Antibody Fv versus 3-hydroxybutyryl-CoA dehydratase: a round-by-round mutation walkthrough

The target is 3-hydroxybutyryl-CoA dehydratase from Negativicutes, and the binder is an antibody Fv. Residues of the binder carry the prefix H: (heavy chain) or L: (light chain), numbered sequentially along each chain; residues without a prefix belong to the target.

Target sequence: MKEISKGDVFILPAKNVTQAMINHYADAAEDHNPLHIDPEFAKTTRFGGTIAHGMLSVAFIQELMIRTFGRVWLENGVIEVSFMAPVRPGEVITTEAKVTKAVPAEGQGDKLQIRMQVVCLNGKKEKVIKGTTEVIVS

Starting design: VH: EVHLVESGGALVKPGGSLKLSCAASGFTISPYPMSWVRQTPDKRLEWVATIDGVGSSTYYPDSVKGQFTISRDNAKNTLYLQMSSLKSEDTAMYYCSIVRGHNKNYWGQGTSVTVSS VL: DVLMTQTPLSLPVSLGDQASISCKSSQSVSEGYFGYTLEWYLQKPGQSPKLLVYKASNRLSGVPDRFSGSGSGTDFTLKISRVEAEDLGTYYCFQLDGFTYAFGGGTKLEIK

The two are predicted to dock like this:
């Protein structure tokens, strides 16, 4: 992990967001707001149909972090995000991260502080979520 | 210094199988996706496989899907390509490569595979 | 799969000439947000391919400024303002789209 340096890029394979995926997330998160799971209700809203939970997109960023850093991400990872656009059933979402800082961790000797910019994009290359992650690796 | 060294190339009869290895030194491969690319005798470059950093997702072009299997052993710092049902069109120099991001691309020296009766 | 069409396949030149190589993608070359989808490589005899230009127009450190890349969408160009002997070899355009690669057919830059 100490070879990681500024400018490294990591990409999560595209996710096809389906209504079934949204419904599974709703069950796991115990968030059954009809905006996410009831097409007839969601048609009456400004969205005109169901949308994914915002935290589903955060889960994609977390998956990329776990695939990159493993257990260390779970131990000390930090994530901050801004939600930019809704995600609809049928959309394909890609997740990308770029290392913006890789420096010795202050007060932790031989460890490296890694900061990343992160983004999820839809098929039109529009940002649906953006943010930063930090992790300390040895 | 980053070094990628391929091995396992050989002369093989059609229908045969072969397993290539790519040993990395000077860095740890574990967070990075890695790929196999082949160069045919007419000098065309063809992508044949990619595997993610933890080995959980693999990708192949249609031309080799079901024929080749990419794998990695992060503890041994090594990438593999299992090739089966080899055909004359699989004759090529096989390179392993790593793309870490912009301007951070590394290639090995290649290992030669010849499929001939 | 994405098809990359590279022209010309052979480019004979005299030293000091300008050279221009075209690469056309069957699909619009999608930049990822952090932007690493179109690259140019040079392969000299007996060597593996070496990166020259990334993100369509950015030269790798140590690449002479006589090399310039340009283009967007489906059409990309690599220009060499004054060809030197060390520039001879085969040039490839390359698209990285997440985990999938596509290469152009190559352009052999050689002496007339």
């Amino acid at each position: 992990m100490k070879e990681i340096s500024k400018g490294d890029v990591f990409i999560l394979p595209a996710k096809n967001v389906t209504q079934a995926m949204i419904n599974h997330y709703a069950d796991a998160a115990e968030d059954h707001n009809p905006l996410h799971i009831d097409p007839e209700f969601a048609k009456t809203t400004r969205f005109g149909g169901t949308i994914a939970h915002g935290m589903l997109s955060v889960a994609f960023i977390q998956e990329l972090m776990i695939r990159t850093f493993g257990r260390v991400w779970l131990e000390n990872g930090v994530i901050e995000v801004s939600f930019m656009a809704p995600v609809r059933p049928g959309e394909v979402i890609t997740t990308e991260a770029k290392v913006t800082k890789a420096v010795p961790a202050e007060g932790q000797g031989d460890k490296l502080q890694i900061r990343m910019q992160v983004v999820c994009l839809n098929g039109k290359k529009e940002k649906v979520i953006k943010g930063t992650t930090e992790v300390i690796v040895s | 210094e980053v070094h990628l060294v391929e091995s396992g190339g050989a002369l093989v009869k059609p229908g045969g199988s072969l397993k290539l290895s790519c040993a990395a030194s000077g860095f740890t491969i574990s967070p990075y996706p890695m790929s196999w690319v082949r160069q045919t005798p007419d000098k065309r470059l063809e992508w044949v496989a990619t595997i993610d950093g933890v080995g959980s997702s693999t990708y192949y072009p249609d031309s080799v899907k079901g024929q080749f299997t990419i794998s990695r052993d992060n503890a041994k710092n090594t990438l593999y390509l299992q090739m089966s049902s080899l055909k004359s069109e699989d004759t090529a120099m096989y390179y392993c490569s790593i793309v870490r991001g912009h301007n951070k691309n590394y290639w090995g020296q290649g290992t030669s595979v010849t499929v001939s009766s | 799969d994405v098809l990359m069409t590279q022209t010309p396949l052979s480019l004979p030149v005299s030293l000091g000439d300008q050279a221009s190589i075209s690469c056309k993608s069957s699909q619009s070359v999608s930049e990822g947000y952090f932007g690493y989808t179109l690259e140019w490589y040079l392969q000299k005899p007996g060597q593996s391919p070496k990166l020259l230009v990334y993100k369509a127009s950015n030269r790798l450190s140590g690449v002479p400024d006589r090399f310039s890349g340009s283009g967007s969408g489906t059409d990309f160009t690599l220009k060499i303002s004054r060809v030197e002997a060390e520039d001879l070899g085969t040039y490839y355009c390359f698209q990285l789209d997440g985990f999938t690669y596509a290469f152009g057919g190559g352009t052999k830059l050689e002496i007339k």

All structures here are computer models, and the binding effects are estimates drawn from them that nobody has yet tested at the bench.

Round 1 tried L:F34L, in CDR-L1, on the starting design. Introducing L:F34L was predicted to lower binding to the target by a large margin, so the baseline stayed as it was. In the baseline, the F34 ring packed against E96, A97, K98, Q117 and V119, a patch made of target strands, while its backbone hydrogen-bonded to E96. With leucine there, the model could not settle on a reliable placement, so there are no new contacts to compare. Leucine is still greasy but has no aromatic ring, and my inference is that this patch needs the flat, broad surface of a ring and not just any hydrophobic group.

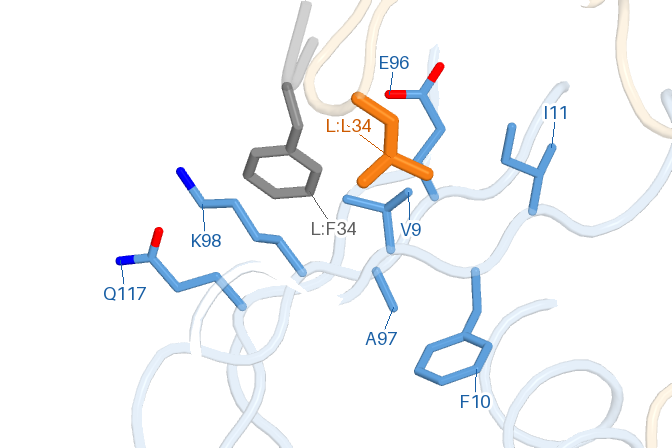
Close-up of L:F34L, with the old side chain in gray, the new one in orange and target residues V9, F10, I11, E96, A97, K98 and Q117 in blue. The close-ups each come from a single predicted structure, whose polar contacts are dashed; some don't hold up in repeat predictions, and the text doesn't count them.

Round 2 tried H:Y32M, in CDR-H1. Our model estimated that H:Y32M strongly diminished binding, and the mutation was dropped. Y32 had packed on I4, D8 and F10 and also made a hydrogen bond to D8. The methionine variant gave no dependable pose, so its own contacts can't be read. Methionine can fill greasy space, but it has neither the aromatic ring nor the hydroxyl of tyrosine. Losing both next to an acidic residue and a phenylalanine probably hurt, though this one swap can't say which loss mattered more.

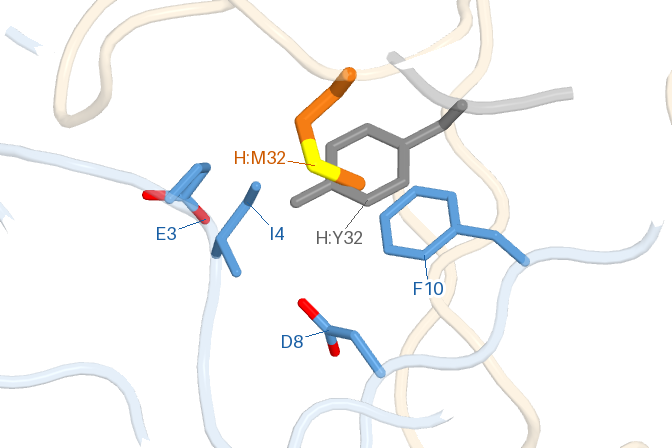
Close-up of H:Y32M, with target residues E3, I4, D8 and F10 drawn.

Round 3 tried H:R100K, in CDR-H3. H:R100K was evaluated for its effect on binding to the target, and the predicted call was neutral, so the baseline kept its arginine. R100 had formed a salt bridge with D8, a side-chain hydrogen bond to the backbone of E3, and a backbone-to-backbone hydrogen bond with V9. In the model, K100 was left only packing on D8. That is a shorter contact list for about the same result. A likely reason is that lysine keeps the positive charge beside the acidic D8.

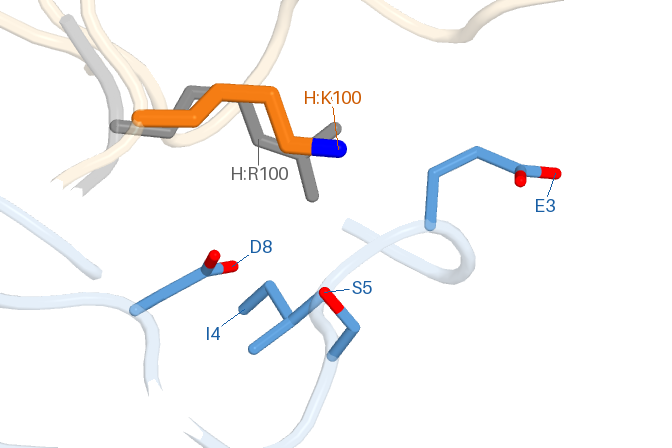
Close-up of H:R100K, with target residues E3, I4, S5 and D8 drawn.

Round 4 returned to CDR-L1 with L:F34N. For the L:F34N variant, predicted affinity for the target relative to the baseline fell clearly, and phenylalanine stayed. The ring's packing on E96, A97, K98, Q117 and V119 disappeared, as did the backbone hydrogen bond to E96, leaving only a faint touch on K98. Neighboring L:Y33 picked up packing on Q117, which evidently didn't make up for it. Asparagine is small and polar, so it probably can't replace the hydrophobic surface of the ring. Leucine and asparagine share one thing: neither is aromatic.

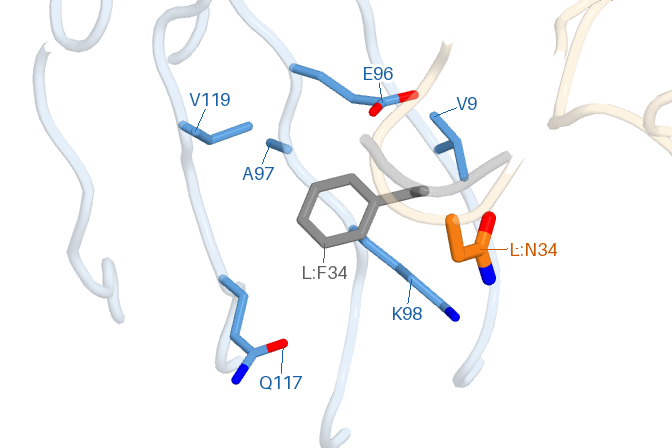
Close-up of L:F34N, with target residues V9, E96, A97, K98, Q117 and V119 drawn.

Round 5 tried H:V99R, in CDR-H3 right beside H:R100. Here's the takeaway for H:V99R: binding was predicted to improve plainly, and the mutation was carried forward into the baseline. Neither the old valine nor the new arginine held a steady contact with the target. The modeled gains were elsewhere: H:P31 packed on F10, L:Y33 added a hydrogen bond to K127, and the backbone of L:G35 hydrogen-bonded to E96. Those gains fit the better result, but the contacts don't show how a change at position 99 would produce them.

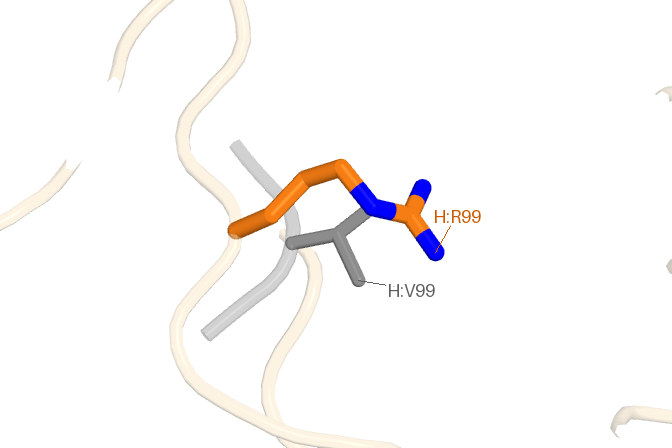
Close-up of H:V99R, where no target residue is close enough to be drawn.

Round 6 tried H:V54E, in CDR-H2, on the baseline now carrying H:V99R. Introducing H:V54E was predicted to lower binding to the target by a large margin, so valine stayed. V54 had packed on R67, which sits in a target helix. The glutamate variant had no trustworthy pose. On charge alone, an acid near an arginine sounds attractive, so the contacts don't explain this drop. It's a good reminder that matching charges on paper doesn't guarantee a workable interface.

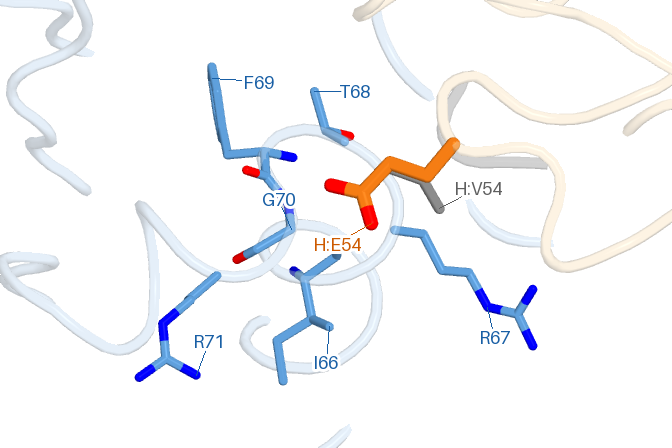
Close-up of H:V54E, with the variant laid onto the earlier design's pose and target residues I66, R67, T68, F69, G70 and R71 drawn.

Round 7 tried L:S30K, in CDR-L1. Our model estimated that L:S30K diminished binding, and the baseline didn't change. The serine had hydrogen-bonded to K125, in a target loop; the lysine only grazed that residue. Packing also vanished at two heavy-chain positions, H:P31 on M1 and H:Y59 on P13. The plain chemical reading is that two positively charged lysines repel each other, which would make this a poor spot for added positive charge.

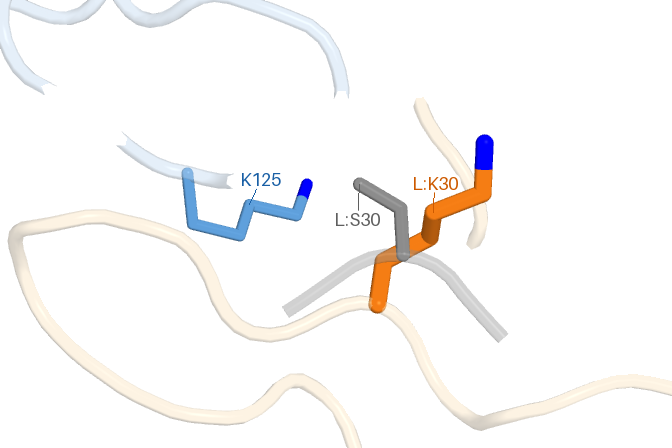
Close-up of L:S30K, with target residue K125 drawn.

Round 8 tried L:F99T, in CDR-L3. L:F99T was evaluated for its effect on binding to the target, and the predicted call was neutral, so phenylalanine remained. F99 had packed on I11 and P13, while T99 packed on P13 alone. A hydrogen bond from H:S56 to R67 was also lost. Threonine is much smaller but still has a nonpolar portion, and that may be enough to keep the proline covered. In this model, then, the full ring looked dispensable at this position.

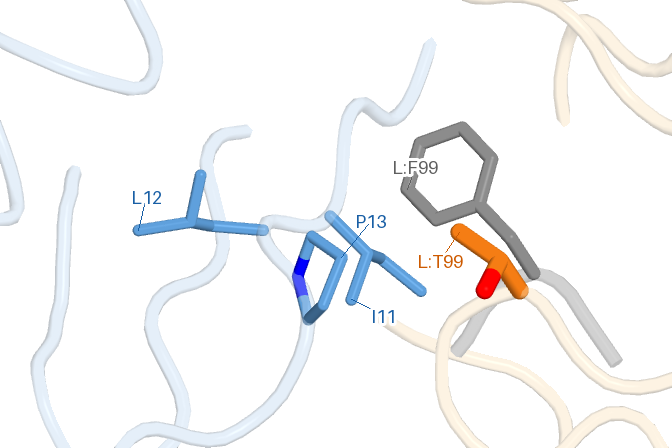
Close-up of L:F99T, with target residues I11, L12 and P13 drawn.

Round 9 tried L:T37S, toward the end of CDR-L1. For the L:T37S variant, predicted affinity for the target relative to the baseline rose plainly, and the serine was carried forward alongside H:V99R. Neither threonine nor serine had a steady contact with the target. The one modeled gain was at L:F34, which now packed on V118 as well. The swap removes just a methyl group and keeps the hydroxyl. The contacts don't reveal how so small a change away from the interface would help.

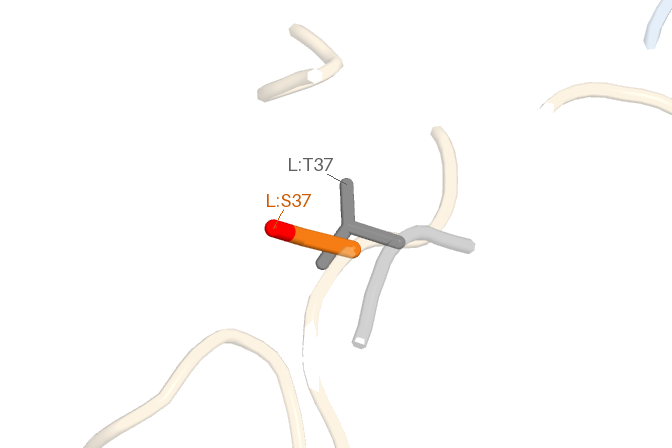
Close-up of L:T37S, where no target residue is close enough to be drawn.

Round 10 tried H:S30A, in CDR-H1. Here's the takeaway for H:S30A: binding was predicted to hold steady, and the baseline kept its serine. Both the serine and the alanine made only marginal contact with M1. Alanine lacks the hydroxyl, but that group had no recorded hydrogen bond to the target, so there was probably little to lose.

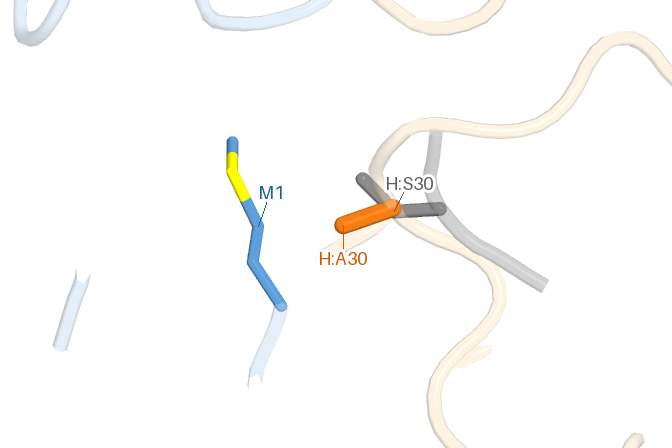
Close-up of H:S30A, with target residue M1 drawn.

Round 11 tried H:P31W, one residue further along CDR-H1. Introducing H:P31W was predicted to leave binding to the target about where it was, so proline stayed. The contacts moved a lot, though. P31 had packed on M1, I4 and F10; W31 packed on E3, I4, F10, T68, F69 and V137. H:F27 and H:T28 both gained contacts with K2, and H:V54 gained a backbone-to-backbone hydrogen bond with R67. Against that, the H:S56 hydrogen bond to R67 and the L:F34 packing on V118 were lost. Tryptophan's size explains the wider reach, and the losses elsewhere may have offset it.

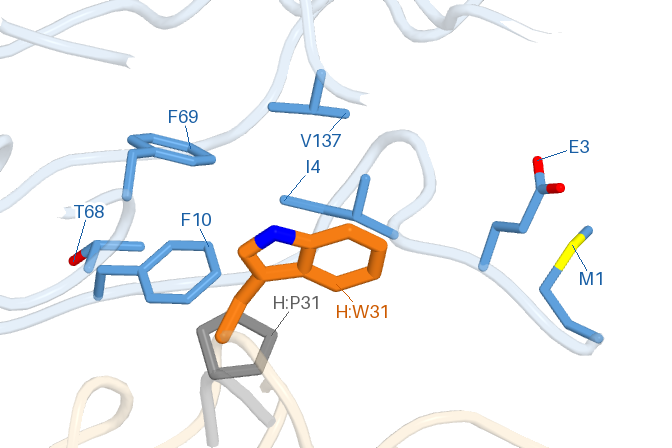
Close-up of H:P31W, with target residues M1, E3, I4, F10, T68, F69 and V137 drawn.

Round 12 went back to CDR-L1 with L:S30T. Our model estimated that L:S30T did not noticeably change binding, and serine was retained. In this baseline, S30 only brushed K125, and T30 did the same. Threonine is uncharged and keeps a hydroxyl, so it brings no new repulsion toward K125. That fits with the lysine result at the same position, where a positive charge was added.

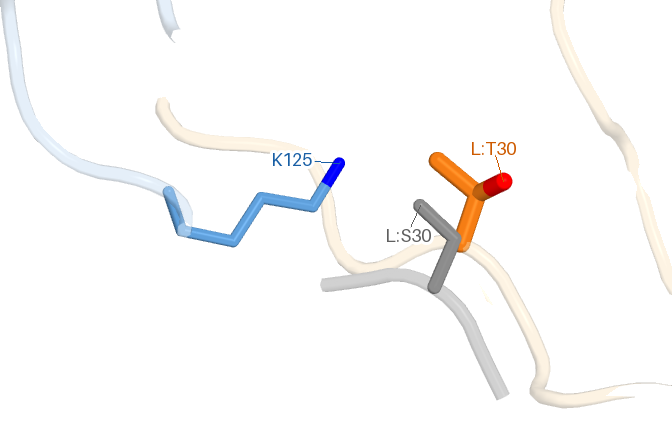
Close-up of L:S30T, with target residue K125 drawn.

Round 13 tried L:Y33Q, in CDR-L1 next to L:F34. L:Y33Q was evaluated for its effect on binding to the target, and the predicted call was strongly unfavorable, so it was not kept. Y33 had packed on V119, L121 and K127, hydrogen-bonded to K127, and made a backbone hydrogen bond to E96. The model found no convincing pose for the glutamine variant. Glutamine is polar and has no ring, so it is probably a poor match for the hydrophobic V119 and L121.

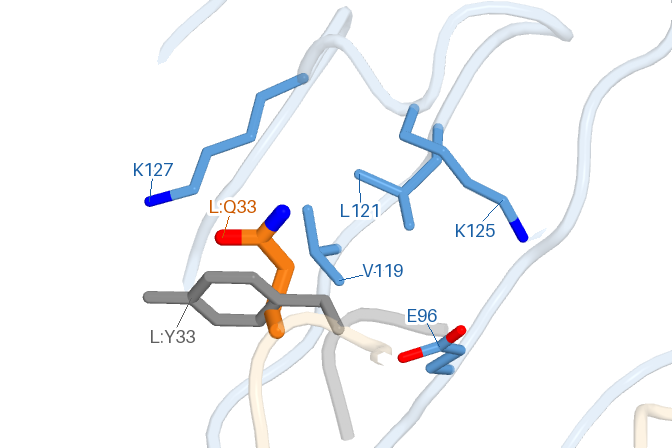
Close-up of L:Y33Q, with target residues E96, V119, L121, K125 and K127 drawn.

Round 14 tried L:Y33F at the same position. For the L:Y33F variant, predicted affinity for the target relative to the baseline stayed about level, and tyrosine remained. F33 kept the backbone hydrogen bond to E96 and the packing on V119, L121 and K127, losing only the hydrogen bond to K127. L:F99 also gained packing on I11. Phenylalanine is tyrosine without the hydroxyl, so the aromatic ring seems to matter more here than that group does.

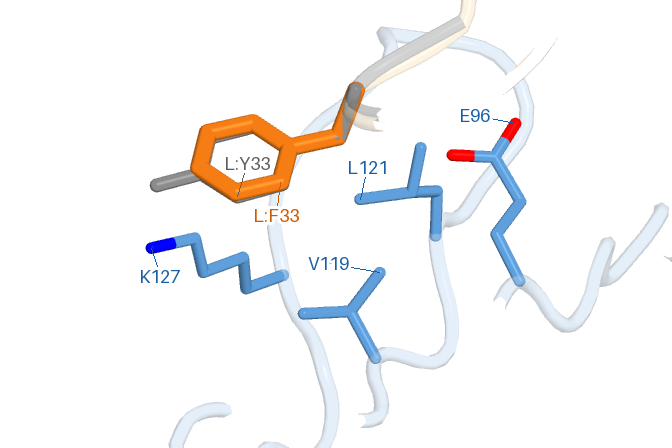
Close-up of L:Y33F, with target residues E96, V119, L121 and K127 drawn.

Round 15 tried H:F27K, in CDR-H1. Here's the takeaway for H:F27K: binding was predicted to stay roughly even, and the baseline was unchanged. Both side chains made only slight contact with E3. A positive lysine near an acidic glutamate might sound like an easy win, but the model showed no salt bridge. With so little contact, the charge probably had little effect.

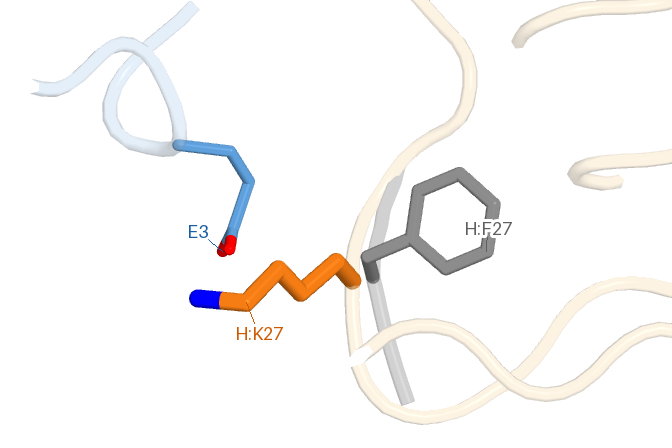
Close-up of H:F27K, with target residue E3 drawn.

Round 16 tried H:T28N, the next residue in CDR-H1. Introducing H:T28N was predicted to leave binding to the target essentially intact, so threonine stayed. T28 touched E3 only lightly in this baseline, and N28 did likewise. Both side chains are small, polar and uncharged, so a flat result is unsurprising.

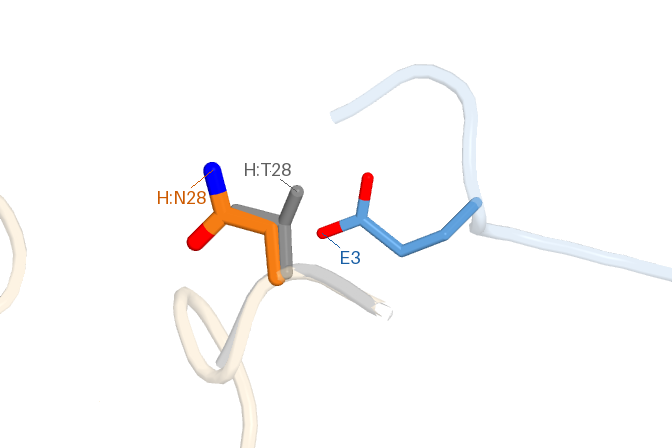
Close-up of H:T28N, with target residue E3 drawn.

Round 17 tried H:Y59W, in CDR-H2. Our model estimated that H:Y59W plainly boosted binding, and the tryptophan was carried forward. Both Y59 and W59 packed on P13, in a target loop. L:F99 gained packing on I11, while H:P31 lost its packing on I4 and H:S57 lost a hydrogen bond to R67. Tryptophan has a larger aromatic surface than tyrosine, which may cover the proline better, though the contact list alone doesn't prove that.

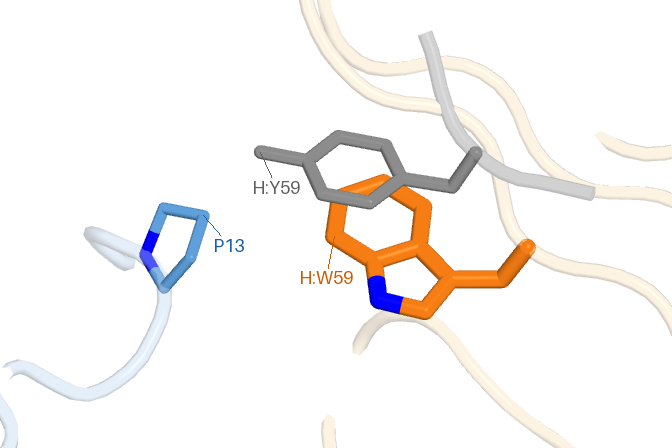
Close-up of H:Y59W, with target residue P13 drawn.

That last variant was the best of the whole series, carrying H:V99R, L:T37S and H:Y59W. It was predicted to bind far better than the starting design, with a confidently modeled interface.

Final design: VH: EVHLVESGGALVKPGGSLKLSCAASGFTISPYPMSWVRQTPDKRLEWVATIDGVGSSTWYPDSVKGQFTISRDNAKNTLYLQMSSLKSEDTAMYYCSIRRGHNKNYWGQGTSVTVSS VL: DVLMTQTPLSLPVSLGDQASISCKSSQSVSEGYFGYSLEWYLQKPGQSPKLLVYKASNRLSGVPDRFSGSGSGTDFTLKISRVEAEDLGTYYCFQLDGFTYAFGGGTKLEIK

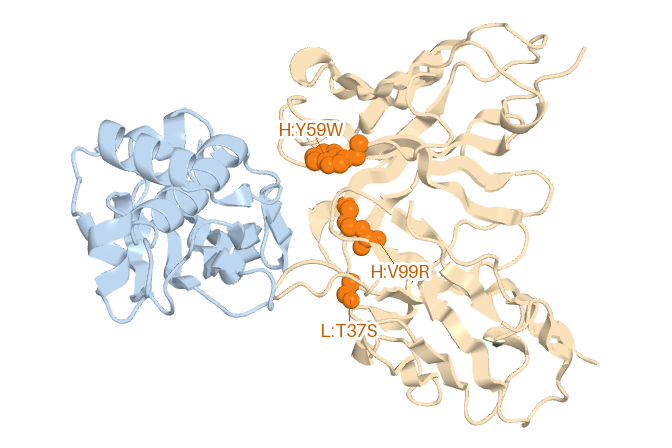
The whole final complex, with the target in pale blue, the binder in pale orange and the side chains that differ from the start shown as orange spheres.

So what does this target want from a binder, going by the predictions? Most clearly, aromatic rings in CDR-L1. L:F34 covers the strand patch around E96 to K98 and Q117 to V119, and both non-aromatic replacements did worse. L:Y33 covers V119, L121 and K127; phenylalanine was tolerated and glutamine was not. On the heavy chain, H:Y32 sits on D8 and F10, and methionine was a poor substitute. A positive charge at H:100 suits D8, with arginine and lysine about equal. H:K104 also forms a salt bridge with D8, and H:D52 pairs with R67, but neither was varied, so their importance is only inferred. At H:59, a large aromatic over P13 is favored, tryptophan over tyrosine.

The predictions advise against glutamate at H:54, despite R67 nearby, and against lysine at L:30, near K125; a small, uncharged residue is the safer choice there. The tested swaps at H:27, H:28, H:30, H:31 and L:99 made little difference, so those positions look more forgiving. H:V99R and L:T37S helped without steady target contacts of their own, so treat them as useful in this design, with the reason still open, and not as general rules.